# Minibinder replacements against a Bacillaceae helix-turn-helix regulator

The starting design is a helical, 70-residue minibinder lying across a helix-turn-helix transcriptional regulator from Bacillaceae. All structures and binding effects here are computed, and none is measured.

Target: MLSYRIKELRKKRGDTLKVLAQKINYDFSNLSKIERGIHEPSLHLLKKIATVYKVDLNYFFETNQYSPEEQEFMRRLDLNSKDVKDYSLFLDGKELSESELDLAVEIIRKLRAAINHDS

Starting design: QSLYEIIESAAKILFTAEALKMGGSDRDARIAARIFDRDPDFRRAVIATYFNGDDIALAEADDSDDDDDQ

Modelled complex:
Amino acid sequence: MLSYRIKELRKKRGDTLKVLAQKINYDFSNLSKIERGIHEPSLHLLKKIATVYKVDLNYFFETNQYSPEEQEFMRRLDLNSKDVKDYSLFLDGKELSESELDLAVEIIRKLRAAINHDS
Amino acid sequence: QSLYEIIESAAKILFTAEALKMGGSDRDARIAARIFDRDPDFRRAVIATYFNGDDIALAEADDSDDDDDQ
């Protein structure tokens, strides 16, 4: 449903897909796939779109199912586009090193690619 | 444990850690976990955030047919 919410907002603002991609500095081909429901949008992308179109992140989600506390959390959510390695993460009580995090992320990305191929 | 469950669990851990850092308290981490567990669209967006590669992107990315839709 996120794909539909993104497309409807863009249309209400009168932008083509190419114009939106330019406004948010985002790859046109990936944005097309997101609006068609082929790829999932990230929270970073949703935040960029929300900022350009002057809505908050709650616009994209079924906020009638969220408590006021949850809606306020969504308004405060600020994903500074930082890498996952900016956070201290632990496995089995031990903090992961930056290289362990980088490797784990790459393994997970390769696994997701393999799952998507088996469609 | 399926591969999808592993990816989902990793995304939840990362997102709740970020919420804890943002709010400075366990309350925001619990809110984050609750939304993640209940809203499939939000959960998929979180997974995309951490694992679909960089959203910054004019320099991409190539993934296939780049161009016919201008």

Binder helices 1 and 2 surround target Phe73, with nearby salt bridges to target Glu69, Glu70 and Arg76. Helix 3 covers target Leu43 and Phe61, while the start of helix 1 meets the target's C-terminal region. Each candidate is compared with the parent sequence, the best design so far. All replacements are in the binder.

## R27Q/V46P/A48Q/F51Y

Arg27 pairs with target Glu69, Val46 touches target Leu43, Ala48 meets target Glu40 and Ser42, and Phe51 rests on target Val105 and Ile108. With these replacements, the binder likely ranks far below the parent sequence. No reliable pose emerges. Proline may disrupt helix 3, though its effect is not isolated.

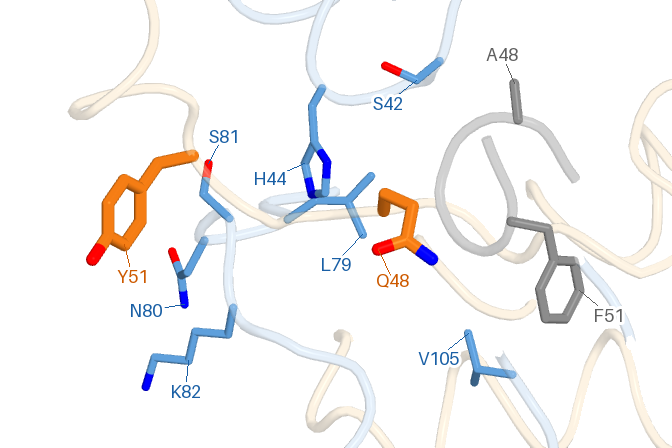
F51Y and A48Q overlaid on the parent's pose near target Ser42, His44 and Val105, with old side chains gray, new ones orange and target residues blue. Dashes in these pictures mark polar contacts in a single prediction; some don't hold up in repeat predictions, and the text doesn't count them.

## T16M

Thr16, in helix 1, has no persistent target contact. Predicted binding of the T16M candidate is on par with the parent's. Methionine only grazes target Ile115, probably burying too little surface to matter.

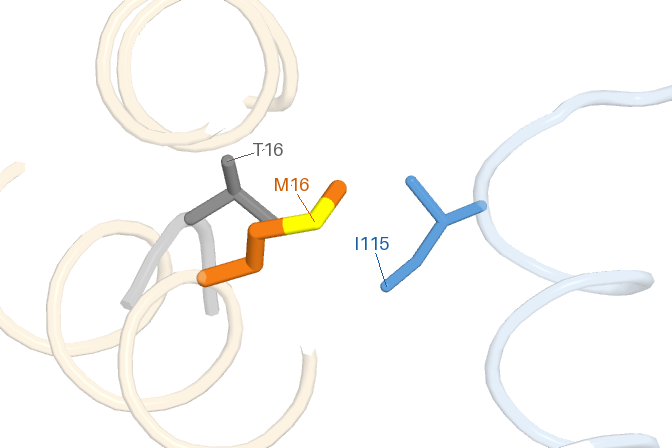
T16M beside target Ile115.

## L3W/A32I/F51K/D55Q

Leu3 touches target Leu111 and Ile115, Ala32 target Phe73, and Phe51 target Val105 and Ile108. Asp55 hydrogen-bonds to target Ser42. Outcome: binding is likely looser than the parent's.

Trp3 keeps only Ile115, Ile32 keeps Phe73, Lys51 skims target Arg112, and Gln55 moves to target Val84. In the shifted pose, binder Met22 leaves target Phe73 and Arg76, and binder Glu18 loses its hydrogen bond to target Tyr87. Reduced nonpolar packing may explain the decline.

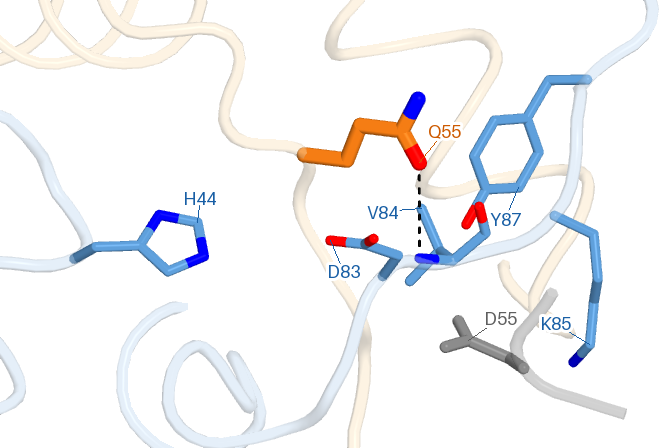
D55Q near target Asp83, Val84 and Tyr87, with the old binder overlaid on the new pose.

## R34E/T49D/F51W/D65A

Arg34 bridges to target Glu69 and Glu70, Thr49 hydrogen-bonds to the target Leu43 backbone, Phe51 touches target Val105 and Ile108, and Asp65 has no stable contact. These replacements leave a weaker predicted binder.

The pose moves. Asp49 bonds to the target His44 backbone, Trp51 meets target Ile108 and Arg112, and the Ala65 backbone bonds to target Arg36. Glu34 now sits near the like-charged Glu70, and this repulsion plausibly contributes to the loss.

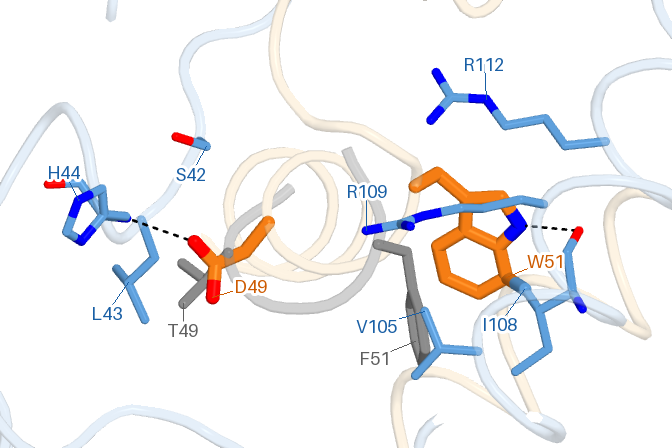
F51W and T49D among target Leu43, His44, Ile108 and Arg112.

## D28E/F42R/F51K/D55E

Asp28 contacts target Phe73 and Arg76, while Phe42 lies against target Leu43, Phe61 and Met74. Phe51 touches target Val105 and Ile108, and Asp55 bonds to target Ser42. If these replacements go ahead, the parent is expected to be the far better binder. The model cannot place this candidate with confidence. Burying arginine among nonpolar side chains is a likely cost, although any of the replacements could contribute.

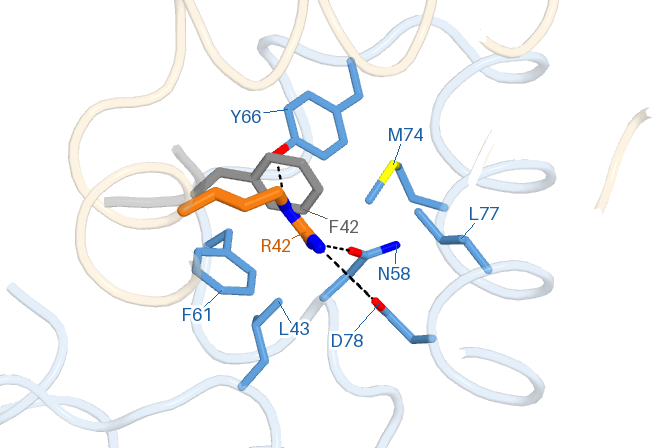
F42R near target Leu43, Phe61 and Met74.

## G53P

Gly53, at the start of helix 4, only brushes target Arg109. With G53P, the binder likely ranks above the parent, and this candidate becomes the parent sequence.

Pro53 rests on target His39, and the binder resettles. Binder Phe42 trades target Leu43 for Leu77, binder Met22 reaches target Asn80, and binder Asp41 bonds to the target Met1 backbone. Contacts with target Val84 and Arg112 from helix 1 drop away. Replacing flexible glycine may steady the start of helix 4 while adding surface against His39.

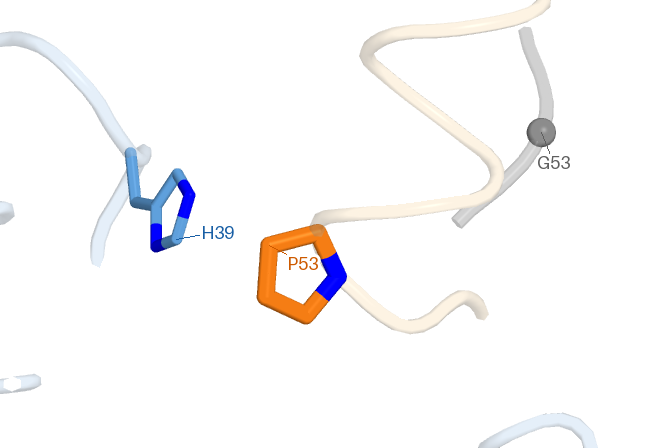
G53P beside target His39, with the old binder overlaid on the new pose.

## A33P/R38K/N52P/D55E

Arg38 pairs with target Glu70, while Ala33, Asn52 and Asp55 have no lasting contacts in this parent. The candidate's modelled binding is about level with the parent's. Lys38 retains the salt bridge and adds target Tyr66, and Pro52 meets target Leu91 in an altered pose. Pro33 and Glu55 remain unengaged. Either positive side chain seems adequate at 38.

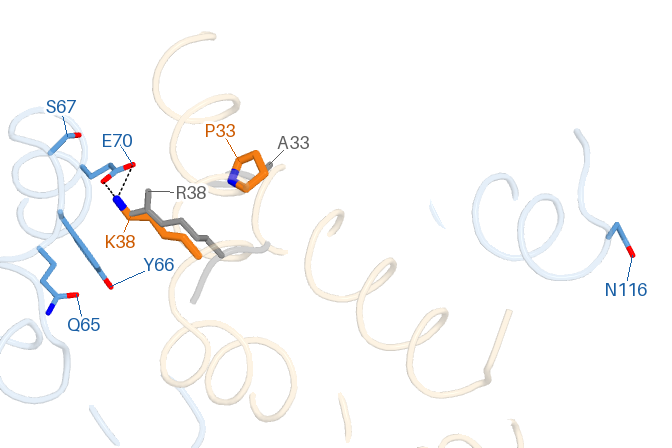
R38K and A33P, with target Tyr66, Glu70 and Asn116.

## A10Q

Ala10, in helix 1, makes no regular target contact. Outcome: A10Q likely binds about as tightly as the parent. Glutamine just reaches target Ile107, suggesting a peripheral position.

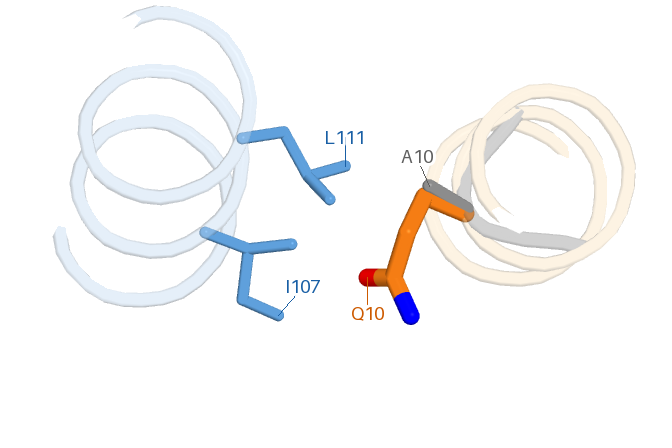
A10Q near target Ile107 and Leu111, with the old binder overlaid on the new pose.

## A32G

Ala32, in helix 2, sits against target Phe73. A32G leaves an about equally good binder in the prediction. The pose adjusts and glycine hardly meets the ring, so the lost methyl group apparently contributes little.

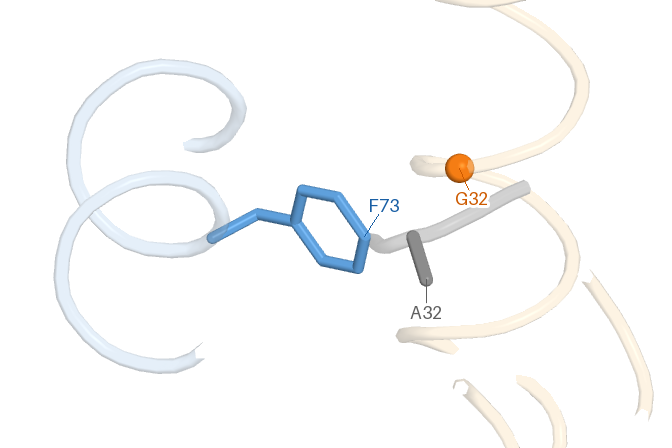
A32G beside target Phe73.

## F15Y/D28M/A48L/Y50I

Phe15 touches target Leu43, Phe73 and Leu77, and Asp28 contacts target Phe73 and Arg76. Ala48 meets target Glu40 and Ser42, and Tyr50 rests on target Tyr87. If these replacements are made, the parent is predicted to bind far better. No dependable pose is found. A hydroxyl in a nonpolar patch, a lost salt bridge and crowding at 48 are all possible causes.

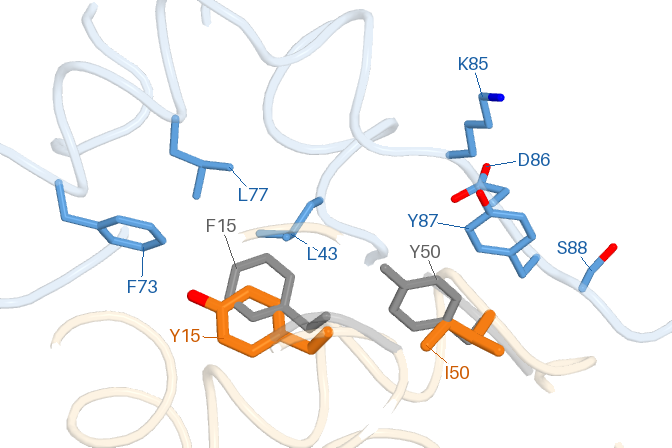
F15Y and Y50I overlaid on the parent's pose near target Leu43, Phe73, Leu77 and Tyr87.

## E18A

Glu18, in helix 1, leans on target Tyr87. With E18A, the binder likely ranks alongside the parent. Alanine has no consistent partner, which suggests that the contact is dispensable.

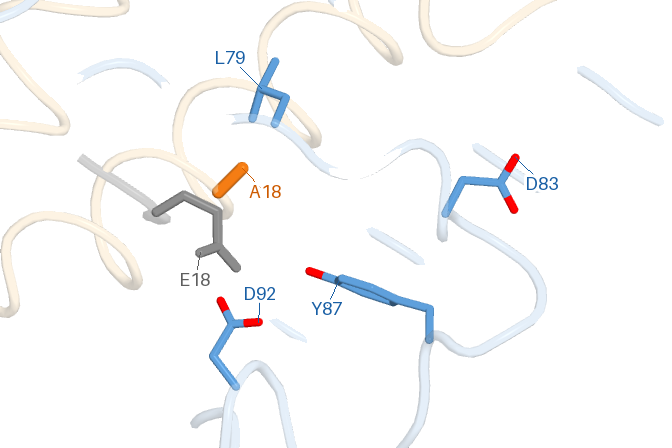
E18A near target Leu79, Asp83 and Tyr87.

## A10D

Ala10 has no settled target partner. The A10D candidate's computed binding is comparable to the parent's. Aspartate grazes target Ile108, and binder Asp41 loses its bond to target Met1. As with glutamine, the position is probably too peripheral for polarity to matter.

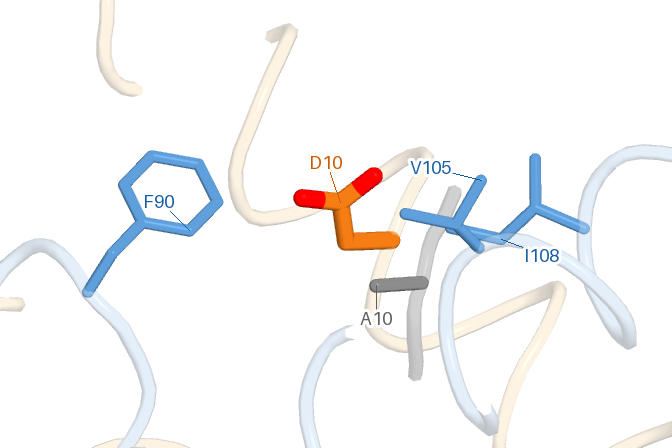
A10D near target Phe90, Val105 and Ile108.

## D41L

Asp41, in helix 3, bonds to the target Met1 backbone and touches target Leu2 and Phe61. Outcome: binding is likely on par with the parent's. Leucine keeps Leu2 and Phe61, and binder Phe42 regains target Leu43. Nonpolar packing may offset the missing hydrogen bond, or that bond may be worth little.

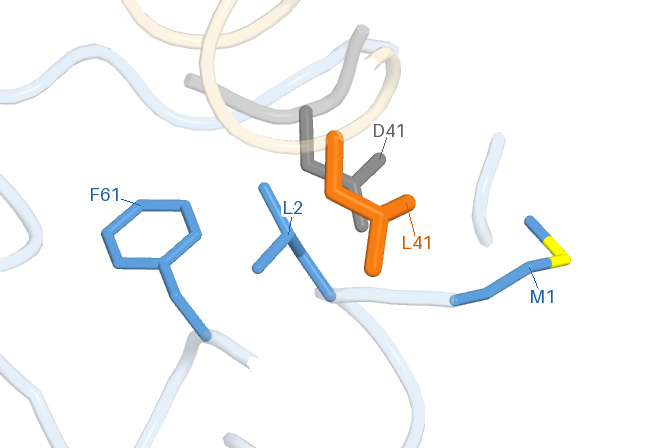
D41L beside target Met1, Leu2 and Phe61.

## Y50F

Tyr50, at the end of helix 3, rests on target Tyr87. Y50F leaves predicted binding about unchanged. Phenylalanine keeps that contact, so the hydroxyl looks unnecessary. A shift in pose adds packing on target Glu69 and Leu43 but loses target Asn80 and Met1.

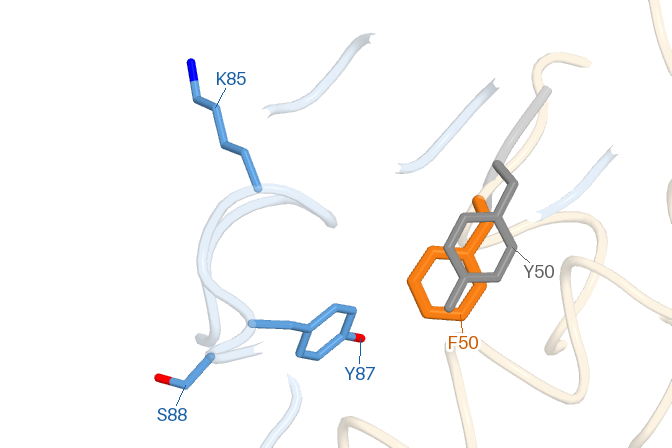
Y50F beside target Lys85, Tyr87 and Ser88.

## F15L/D28E/D39N/T49S

Phe15 touches target Leu43, Phe73 and Leu77, and Asp28 contacts target Phe73 and Arg76. Asp39 hydrogen-bonds to target Tyr66, and Thr49 to the target Leu43 backbone. If these replacements go ahead, the parent is expected to be matched.

Leu15 keeps only Leu77, Glu28 loses the Arg76 salt bridge, and Ser49 preserves its backbone bond. Asn39 keeps Tyr66 and adds a bond to the target Phe61 backbone. In the shifted pose, binder Glu18 gains target Leu79 while binder Arg34 releases target Glu69. Gains and losses may cancel.

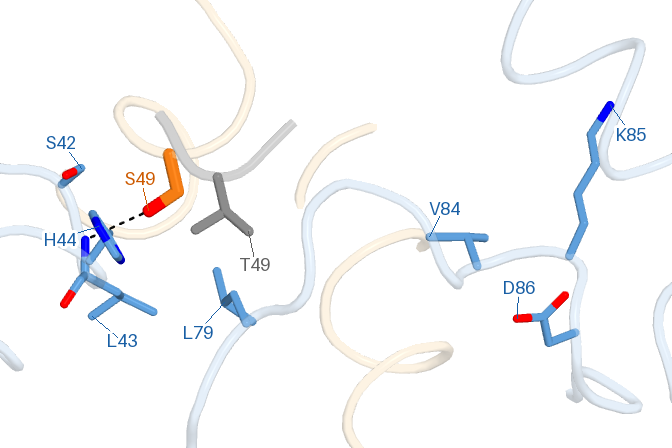
T49S near target Ser42, Leu43 and His44.

## F51H

Loop residue Phe51 has no sustained target contact in this parent. With F51H, the binder likely ranks level with the parent. Histidine finds no partner either, which probably explains the indifference.

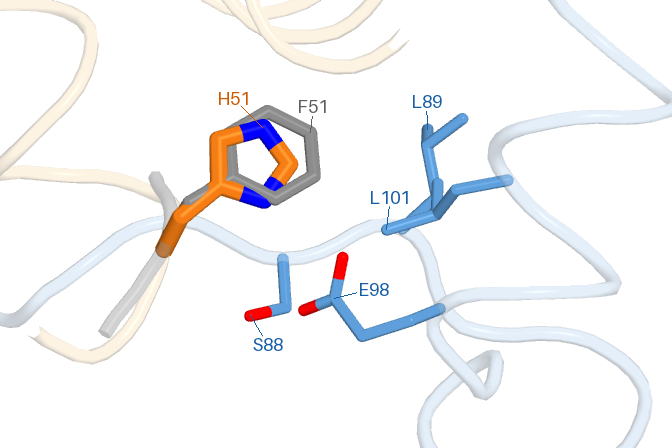
F51H with target Ser88, Leu89, Glu98 and Leu101.

## S9A/I13A/N52P/P53A

Ser9, Ile13 and Asn52 lack stable contacts, while Pro53 touches target His39. This candidate's predicted binding is similar to the parent's. Ala53 retains His39, the other replaced positions stay unengaged, and binder Ala10 gains target Ile108. Proline at 53 thus seems inessential, at least with proline at 52.

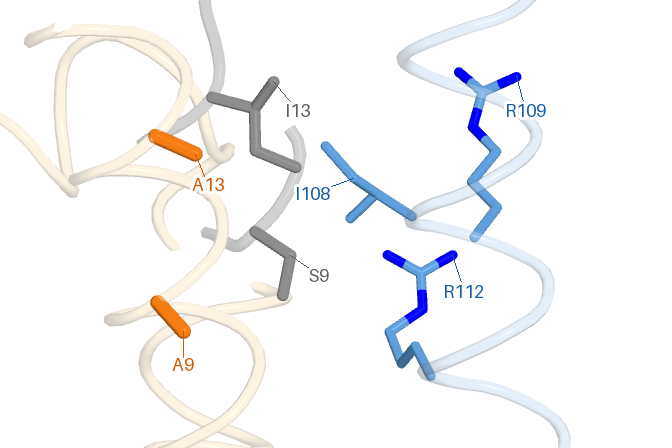
I13A and S9A near target Ile108, Arg109 and Arg112.

## F15I/K21R/D39N/D69N

Phe15 touches target Leu43, Phe73 and Leu77, and Asp39 bonds to target Tyr66. Binder Lys21 and Asp69 have no lasting partners. Outcome: binding is likely tighter than the parent's, and this candidate becomes the parent sequence.

Arg21 forms a salt bridge with target Asp83. Asn39 keeps Tyr66 and bonds to the target Phe61 backbone, as its amide can donate a hydrogen bond where aspartate cannot. Ile15 only skims target Leu43, Leu77 and Leu79, and Asn69 stays free. The pose shifts, bringing binder Phe42 back to Leu43 and binder Glu18 and Thr49 onto Leu79, while contacts with target Met1, Ser42 and Asn80 lapse.

The new polar links and repacking may both help. No replacement can take sole credit, and D39N also appears in an earlier candidate with no net gain.

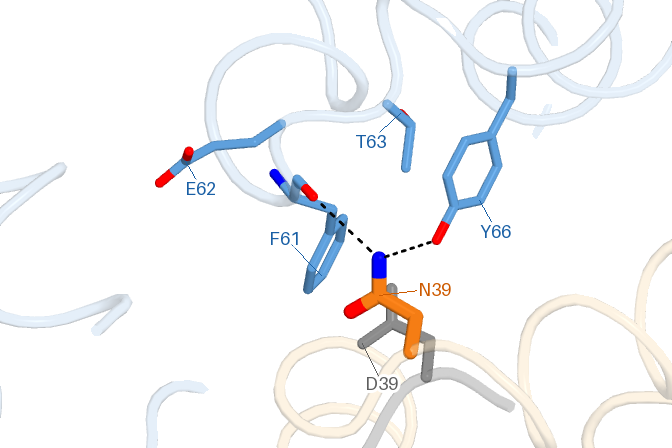
D39N beside target Phe61, Glu62, Thr63 and Tyr66.

## F42E

Phe42, in helix 3, nestles among target Leu43, Phe61, Met74 and Leu77. F42E leaves a far weaker predicted binder, with no credible pose. Glutamate probably removes ring packing and forces a charge into a nonpolar pocket, an explanation that also fits the earlier candidate containing F42R.

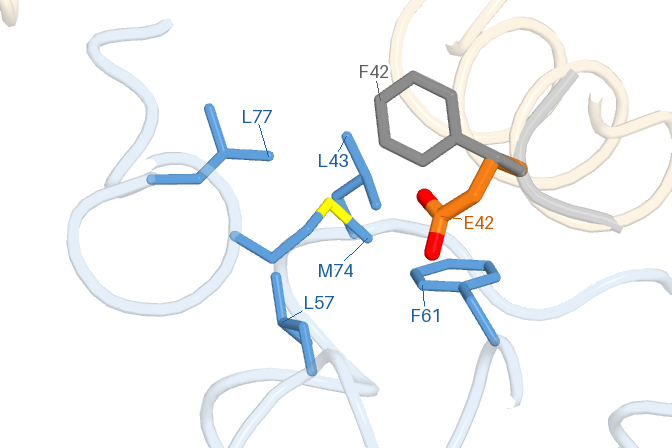
F42E overlaid on the parent's pose among target Leu43, Phe61, Met74 and Leu77.

## The resulting design

The best design carries F15I/K21R/D39N/G53P/D69N. It is predicted to bind far better than the starting design, with a confidently modelled interface.

Final sequence: QSLYEIIESAAKILITAEALRMGGSDRDARIAARIFDRNPDFRRAVIATYFNPDDIALAEADDSDDDDNQ

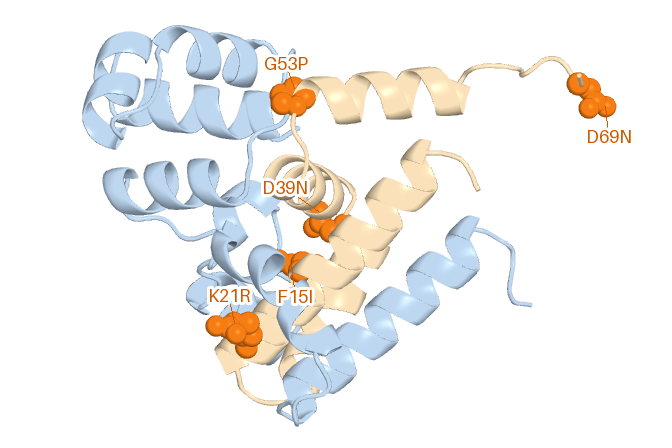
The final complex, with the target pale blue, the binder pale orange and side chains that differ from the start as orange spheres.

## What this target wants from a binder

The predictions favor a nonpolar center with matched charges around it. The clearest case is binder Phe42, whose large hydrophobic side chain fills the pocket of target Leu43, Phe61, Met74 and Leu77. Binder Ala45 and Val46 cover Leu43, while Ala19, Met22, Ile31 and Ile35 surround target Phe73, although none of these is tested alone.

At the rim, the favored design sets binder Arg27, Arg34 and Arg38 against target Glu69 and Glu70, with lysine also tolerated at 38. Binder Arg21 pairs with target Asp83, binder Asp28 with target Arg76, and binder Arg44 with target Glu40. An amide at 39 and a small hydroxyl side chain at 49 suit the target's backbone at Phe61 and Leu43. Proline at 53, against target His39, is favored over glycine, and alanine there also appears tolerable.

Binder positions 10, 16, 18, 32, 41, 50 and 51 accept the single replacements tried with little predicted change. The models argue most strongly against charge at 42. Less certainly, since the evidence comes from grouped replacements, they disfavor an acid at 34 and proline within helix 3.